# Reading a nanobody interface, one swap at a time

Target: Nucleotidyltransferase domain-containing protein, from Chloroflexota (possibly one domain of it): MSKATTAALQEVKQALIDLYGVRFNQLVLYGSYARGAATAASDVDLMVVLNDDVNPATEIERLNSTVSDICLRHDLLISTFPVSLVWFEQQRSPLFLNIRREGVPL

Starting nanobody, with residues numbered sequentially along the chain: DVQLQESGGGLVQAGGSLRLSCAASGSILDLDIVGWWRQAPGKEREFVARIWDNTDTLLADSVKGRFTISIDSAENTLALQMNRLKPEDTAVYYCFAIDDELYWGQGTQVTVSS

Modelled complex:
């Protein structure tokens, strides 16, 4: 990934730590960027793991302005997927199996 | 195209230490993420540690306080210092790197006897 992409992701991680505080568990890079298969048109796929219960719609609303600002400033497409730590550890759908196999904690 | 080669694996008693090294064919400092995964027999691979942008280190919870990850820029190697080893640390350890592509080493066996 480019240096601009790296800088943007560092900024996203810090913004999530600031926004969520003790709720923040980890940020995981997955998808084409984690597989080394990204193109210029690819979204940067991020899973936002939180320590407590997660309603995805509520957390996406909370995230949107912060992530959208970073996307605009860095000219990037960043897609976030908030989940609880319990779901991250226990769900066995193809997505979560792939993330446990290929996801890179940031 | 970056080639990665691990070394330093072996057999060690529980409580012991090993140091793994990963040599890179290109400059390791030019890679965005470098790190280690491991795979025990019959298990899925497991994240161990990574360095992001040469300075930001992260270790898996299962190894925090026992393992240290570092770059030796003079030797152009990534290192994993493993202390207070446990039988559950037994696995093949793979060096990995990400820039525009994903690169893997061939792996080095670490066996921790009880």
């Amino acid at each position: 990934m480019s240096k601009a992409t790296t800088a943007a992701l560092q900024e996203v991680k810090q913004a999530l730590i600031d926004l969520y505080g003790v709720r923040f568990n980890q940020l995981v890079l997955y998808g084409s960027y984690a597989r080394g298969a990204a193109t210029a048109a690819s979204d940067v796929d991020l899973m936002v793991v939180l320590n407590d219960d997660v309603n995805p719609a509520t957390e996406i609303e909370r995230l949107n302005s912060t992530v959208s600002d970073i996307c605009l400033r860095h000219d990037l497409l960043i897609s976030t997927f908030p989940v609880s730590l319990v779901w991250f550890e226990q769900q066995r759908s193809p997505l979560f199996l792939n993330i446990r196999r290929e996801g890179v904690p940031l | 195209d970056v080639q990665l080669q691990e070394s330093g694996g072996g057999l060690v008693q529980a409580g012991g230490s090993l140091r793994l090294s990963c040599a890179a064919s290109g400059s390791i400092l030019d890679l965005d993420i470098v790190g280690w995964w491991r795979q025990a027999p019959g298990k899925e691979r497991e994240f161990v540690a990574r360095i992001w942008d040469n300075t930001d280190t992260l270790l898996a919870d299962s190894v925090k306080g026992r393992f240290t990850i570092s770059i030796d820029s003079a030797e152009n190697t990534l290192a994993l210092q493993m202390n207070r080893l446990k039988p559950e640390d037994t696995a093949v350890y793979y060096c990995f790197a990400i820039d525009d592509e994903l690169y893997w080493g061939q792996g080095t066996q670490v066996t921790v006897s009880s």

The structures and effects described here are computed by a structure prediction model, not measured, and real binding may differ.

## 1. I33L with L102R

Our first variant swaps I33L in CDR1 and L102R in CDR3, and it is predicted to bind far more tightly than the start. In the starting design, I33 sits against target residues M1 and V104, and L102 against R35. Now L33 also reaches L106, while the R102 side chain hydrogen-bonds to the backbone of target A34 and E102 and lies along R35 and E102. A likely reason is that arginine adds polar bonds that leucine cannot make, though the two swaps are not separated here. Both are carried forward.

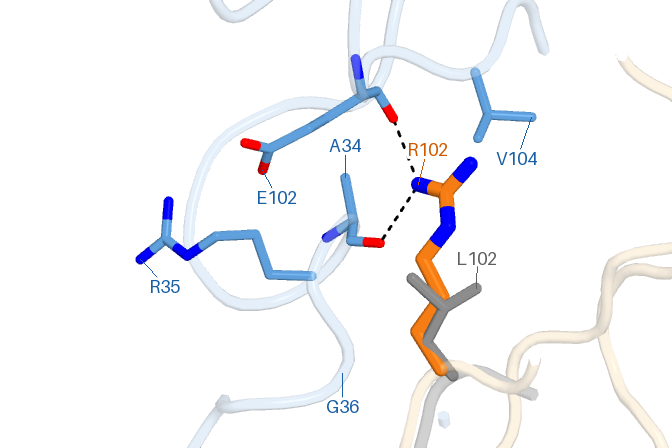
Close-up of L102R with target residues A34, R35, G36, E102 and V104; the old side chain is gray, the new one orange and the target's residues blue. Dashes in these pictures mark polar contacts in a single prediction; the text goes by what most predictions agree on, which may be fewer bonds.

## 2. D53R

Next comes a single swap in CDR2, D53R, and it is predicted to destabilize the complex strongly. In the best design so far, D53 touches target T6 and hydrogen-bonds to Q10. R53 is modelled keeping both contacts, so the local picture alone does not explain the drop. Elsewhere, D32 loses its hydrogen bond to the backbone of M1, L33 loses M1, and R45 loses its bond to the backbone of R101. One plausible factor is charge: the swap puts a positive side chain on a side of the target that carries K3 and K13. D53 stays.

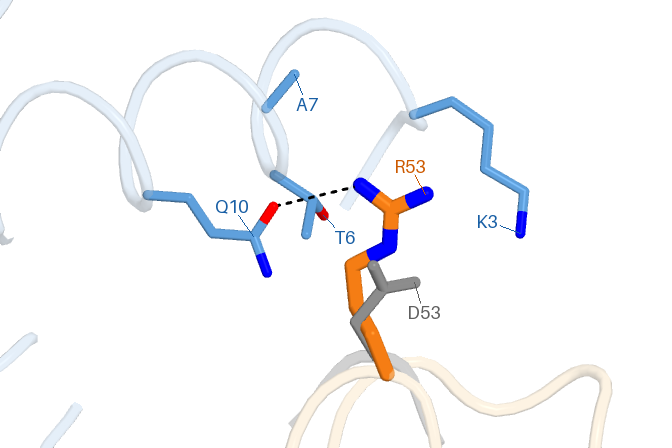
Close-up of D53R with target residues K3, T6, A7 and Q10.

## 3. D56N with D100E

This variant pairs D56N in CDR2 with D100E in CDR3. Predicted binding is greatly reduced. D56 only grazes target K13 to begin with, and N56 has no steady contact. At position 100, both the old and the new side chain lie lightly near M1, G36 and A37. The R45 bond to the backbone of R101 also disappears. Losing a negative charge near K13 may contribute, but these small changes hardly account for so large an effect, and we cannot say which swap matters more. Neither is kept.

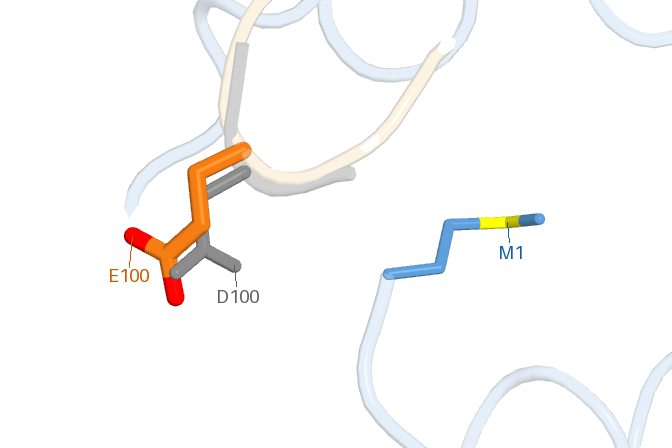
Close-up of D100E with target residue M1.

## 4. D32E, L33I and L58M

Three swaps arrive together: D32E and L33I in CDR1, and L58M in CDR2. The variant is a better predicted binder than the best design so far. D32 hydrogen-bonds to the backbone of target M1; E32 instead forms a salt bridge with K3, hydrogen-bonds to T6 and touches M1, S2 and K3. I33 restores the starting residue and gives up L106, while M58 stays against P105 as L58 did. D56 also gains a salt bridge with K13, and D100 a hydrogen bond to the backbone of M1. The longer acid reaching a lysine is an appealing explanation, but the swaps are not isolated. All three go forward.

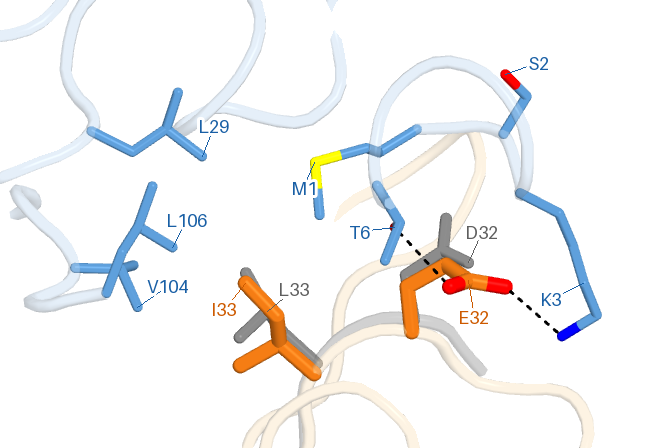
Close-up of D32E and L33I with target residues M1, S2, K3, T6, L29, V104 and L106.

## 5. W52F with R102M

Now W52F in CDR2 is combined with R102M in CDR3, and the predicted effect is strongly negative. W52 lies across target T6, L9, Q10 and L106, while R102 holds the backbone of A34 and E102 and rests on R35. Neither new side chain is placed reliably by the model, so we have no dependable new contacts to read. Phenylalanine is smaller than tryptophan, and methionine lacks arginine's charge, so either swap could be at fault. W52 and R102 remain.

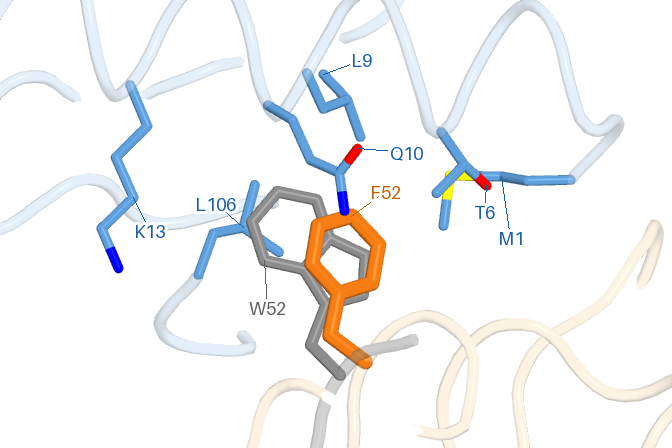
Close-up of W52F with target residues M1, T6, L9, Q10, K13 and L106.

## 6. I33F with W52Y

Here I33F in CDR1 joins W52Y in CDR2. This one, too, is predicted to bind far more weakly. In the best design so far, I33 sits against M1 and V104 of the target, and W52 covers T6, L9, Q10 and L106. The positions of F33 and Y52 are both uncertain in the model. A bulkier ring at 33 and a smaller one at 52 may both fit poorly, but the pair does not tell us how the blame is shared. We keep I33 and W52.

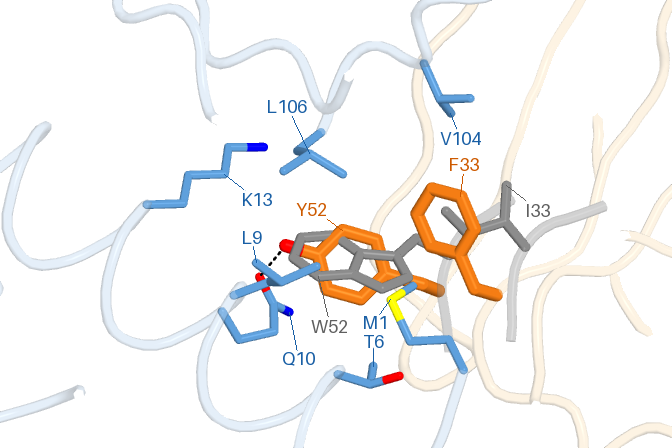
Close-up of W52Y and I33F with target residues M1, T6, L9, Q10, K13, V104 and L106.

## 7. R102L

This swap, R102L, returns a CDR3 position to its starting residue, with nothing else altered. The result is a poorer predicted binder. L102 still lies against target R35, but the side-chain hydrogen bonds that R102 makes to the backbone of A34 and E102 are gone. Since leucine cannot form them, their loss is the natural inference. With only one swap in play, the predicted preference for arginine over leucine belongs to this position. R102 stays.

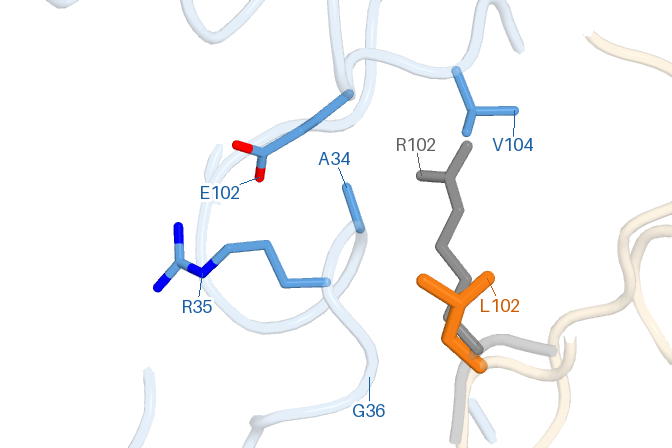
Close-up of R102L with target residues A34, R35, G36, E102 and V104.

## 8. E101N

Still in CDR3, we try E101N alone. Predicted binding is essentially unchanged. E101 makes only slight contact with target G36, and N101 does the same. Exchanging a charged side chain for a neutral polar one seems to matter little here, probably because the residue has so little to do with the target. The best design so far keeps E101.

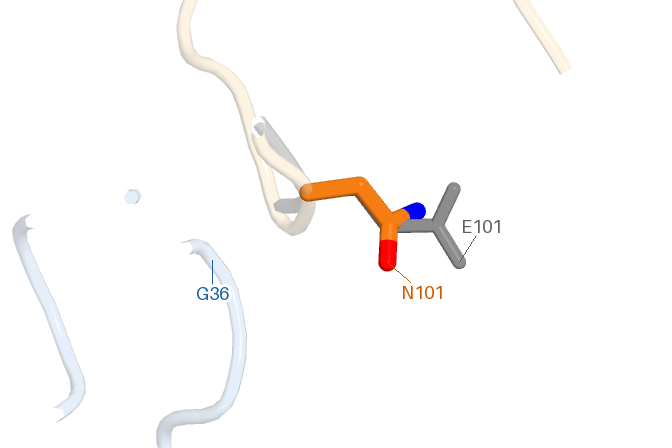
Close-up of E101N with target residue G36.

## 9. M58A, D99G and R102I

This variant makes three swaps: M58A in CDR2, then D99G and R102I in CDR3. It is predicted to destabilize the complex severely. Before the change, M58 sits against target P105, D99 shares a backbone-to-backbone hydrogen bond with M1, and R102 bonds to the backbone of A34 and E102 while resting on R35. None of the three replacements has a reliable modelled position. Less side-chain bulk at 58 and lost polarity at 102 could both hurt, but no single swap can be singled out. All three are dropped.

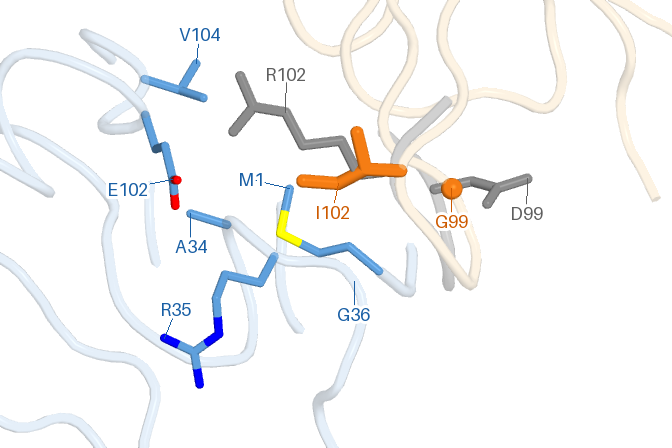
Close-up of R102I and D99G with target residues M1, A34, R35, G36, E102 and V104.

## 10. E101T

Back to position 101, this time with E101T alone. The model predicts about the same binding as before. T101, like E101, does no more than brush target G36. Threonine is smaller than glutamate and uncharged, so neither size nor charge appears to count for much at this spot. E101 remains in the best design so far.

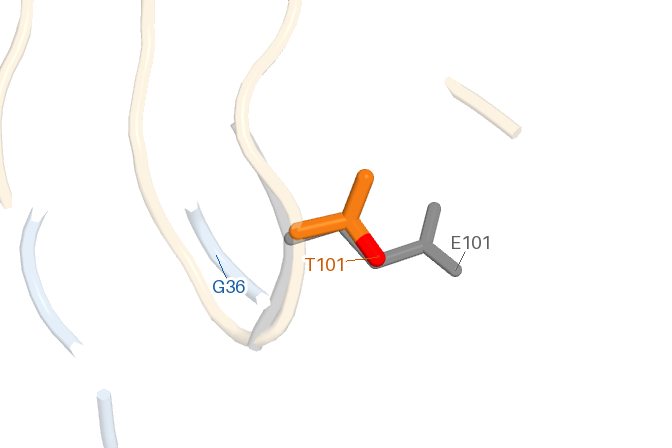
Close-up of E101T with target residue G36.

## 11. E32T with D53G

E32T in CDR1 and D53G in CDR2 are swapped together, and predicted binding is reduced. E32 has a salt bridge with target K3 and a hydrogen bond to T6. T32 still touches M1 and T6 and bonds to the backbone of M1, but the salt bridge is gone. D53 touches T6 and hydrogen-bonds to Q10, whereas G53 is left with a faint contact to Q10. The variant removes two acids from a region containing a lysine, which may explain the loss, though not each swap's share. E32 and D53 stay.

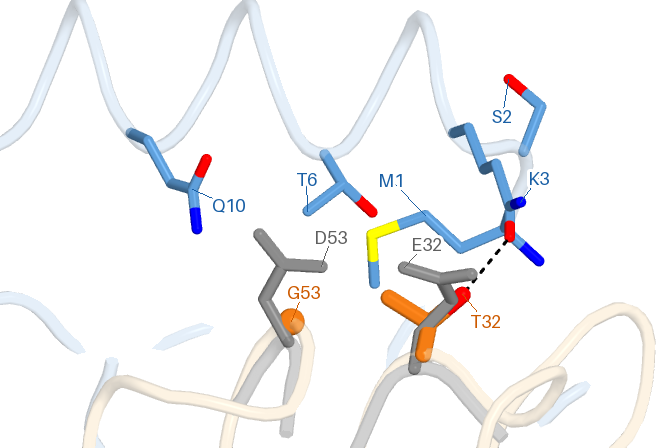
Close-up of E32T and D53G with target residues M1, S2, K3, T6 and Q10.

## 12. R50N

One swap in CDR2, R50N, and the complex is predicted to be much less stable. The R50 side chain hydrogen-bonds to the backbone of target P105 and L106 and lies against L106. N50 keeps only the bond to P105. R50 also sits near K13, a like charge, yet removing that clash brings no predicted gain. Asparagine is shorter, so it probably cannot cover the same ground. R50 is retained.

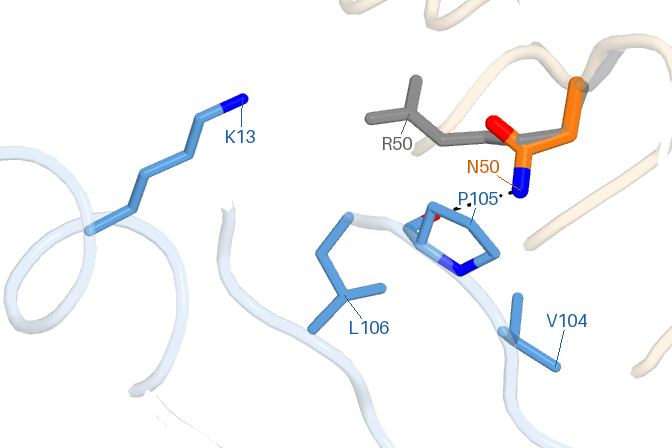
Close-up of R50N with target residues K13, V104, P105 and L106.

## 13. I98L

In CDR3, I98L is tested alone, and it is predicted to stabilize the complex relative to the best design so far. I98 makes only light contact with target M1, Y33, A34 and V104; L98 settles firmly against A34. Around it, W37 trades R101 and E102 for V104, and R102 loses its hydrogen bond to the backbone of A34. The two side chains are equally greasy and alike in size, so shape is the likelier reason: leucine may simply fit better. L98 is carried forward.

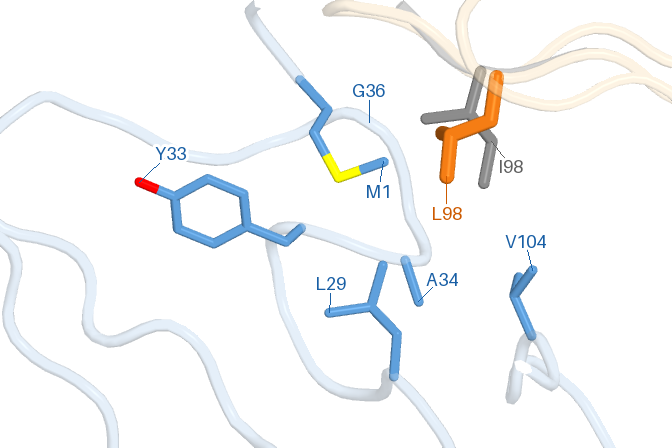
Close-up of I98L with target residues M1, L29, Y33, A34, G36 and V104.

## 14. D53S with R102D

The next pair is D53S in CDR2 and R102D in CDR3, and it makes a poorer predicted binder. S53 keeps the hydrogen bond to target Q10 but loses D53's contact with T6. D102 still rests against R35, as R102 does. An acid beside an arginine might look attractive, yet the variant as a whole does not benefit. The contacts offer only the lost T6 touch as a clue, and the two swaps cannot be told apart. Both are set aside.

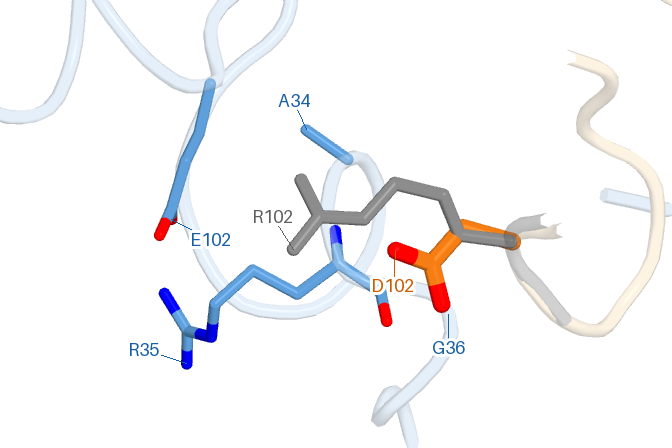
Close-up of R102D with target residues A34, R35, G36 and E102.

## 15. D53R with D56G

D53R returns, now alongside D56G, also in CDR2. The predicted effect is strongly negative. R53 only skims target K3 and Q10, losing D53's hydrogen bond to Q10 and its contact with T6. G56 has no side chain to replace D56's salt bridge with K13. T55 gains a hydrogen bond to Q10, which evidently does not compensate. Replacing two acids near two lysines, once with a positive charge, is a reasonable explanation for the pair. D53 and D56 stay.

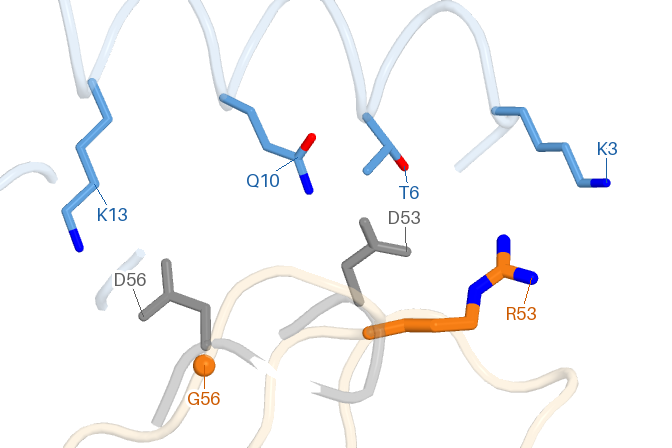
Close-up of D53R and D56G with target residues K3, T6, Q10 and K13.

## 16. F96Y, L98F and D99E

Three CDR3 swaps come together: F96Y, L98F and D99E. Predicted binding falls sharply. F98 actually touches more of the target than L98, reaching M1, L29, A34 and V104, and E99 keeps the backbone bond to M1. However, Y96 loses F96's contact with V104, and I33 loses both M1 and V104. Perhaps the larger ring at 98 crowds its neighbors, but the trio cannot prove it. None is kept.

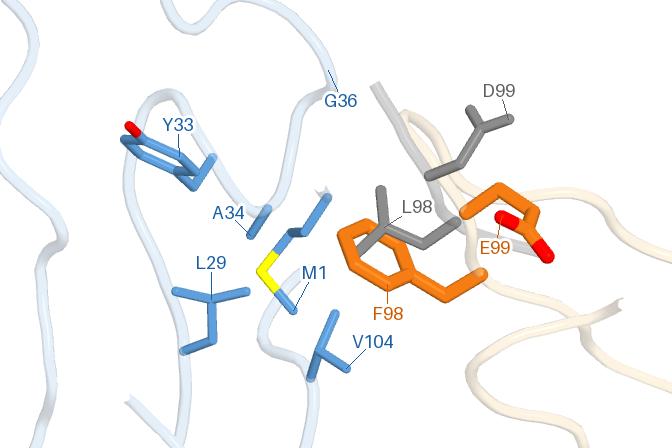
Close-up of L98F and D99E with target residues M1, L29, Y33, A34, G36 and V104.

## 17. E32D, D99S and R102I

This variant combines E32D in CDR1 with D99S and R102I in CDR3, and it is predicted to bind far more weakly. D32 still touches target M1 and bonds to T6, but the salt bridge with K3 is lost. S99 retains the backbone bond to M1, while I102 makes only light contact around R35. I33 also loses M1, and D53 loses T6. The shorter acid at 32 and the missing charge at 102 are both plausible causes, not separable here. The best design so far stands.

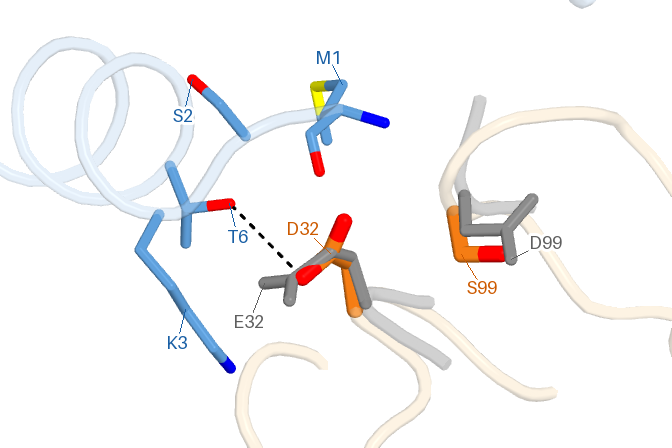
Close-up of E32D and D99S with target residues M1, S2, K3 and T6.

## What this target wants from a binder

The overall best is the design reached with I98L. It differs from the start by D32E, L58M, I98L and L102R, and is predicted to bind far more tightly: DVQLQESGGGLVQAGGSLRLSCAASGSILDLEIVGWWRQAPGKEREFVARIWDNTDTMLADSVKGRFTISIDSAENTLALQMNRLKPEDTAVYYCFALDDERYWGQGTQVTVSS

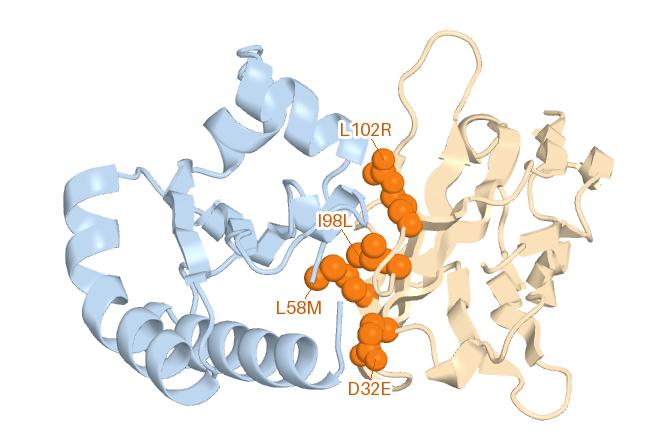
The whole final complex, with the target pale blue, the binder pale orange and the side chains that differ from the start shown as orange spheres.

The predictions favor acids facing the target's lysines: E32 toward K3 and D56 toward K13, with D53 beside them on T6 and Q10. Arginine at 53 is the clearest thing to avoid, since it fails in the model even alone. The evidence at 32 and 56 comes only from combined swaps.

They also favor a broad aromatic, W52, over T6, L9, Q10 and L106; phenylalanine and tyrosine both fare badly there, though always in company. R50 should stay, because shortening it to asparagine is costly by itself.

Around M1, A34, V104 and P105, the predictions favor greasy side chains of moderate size: I33, M58 and L98, with F96 on V104. Leucine beats isoleucine at 98 in a clean comparison. Larger rings at 33 and 98, and alanine at 58, appear only in losing combinations, so caution there is sensible but unproven.

At 102, arginine is predicted to beat leucine directly, and no other replacement tried there helps, although its hydrogen bonding is less evident once L98 is present. D99 is best left alone, as its replacements were tested only in poor combinations. Position 101 tolerates change, which makes it a poor place to look for predicted gains.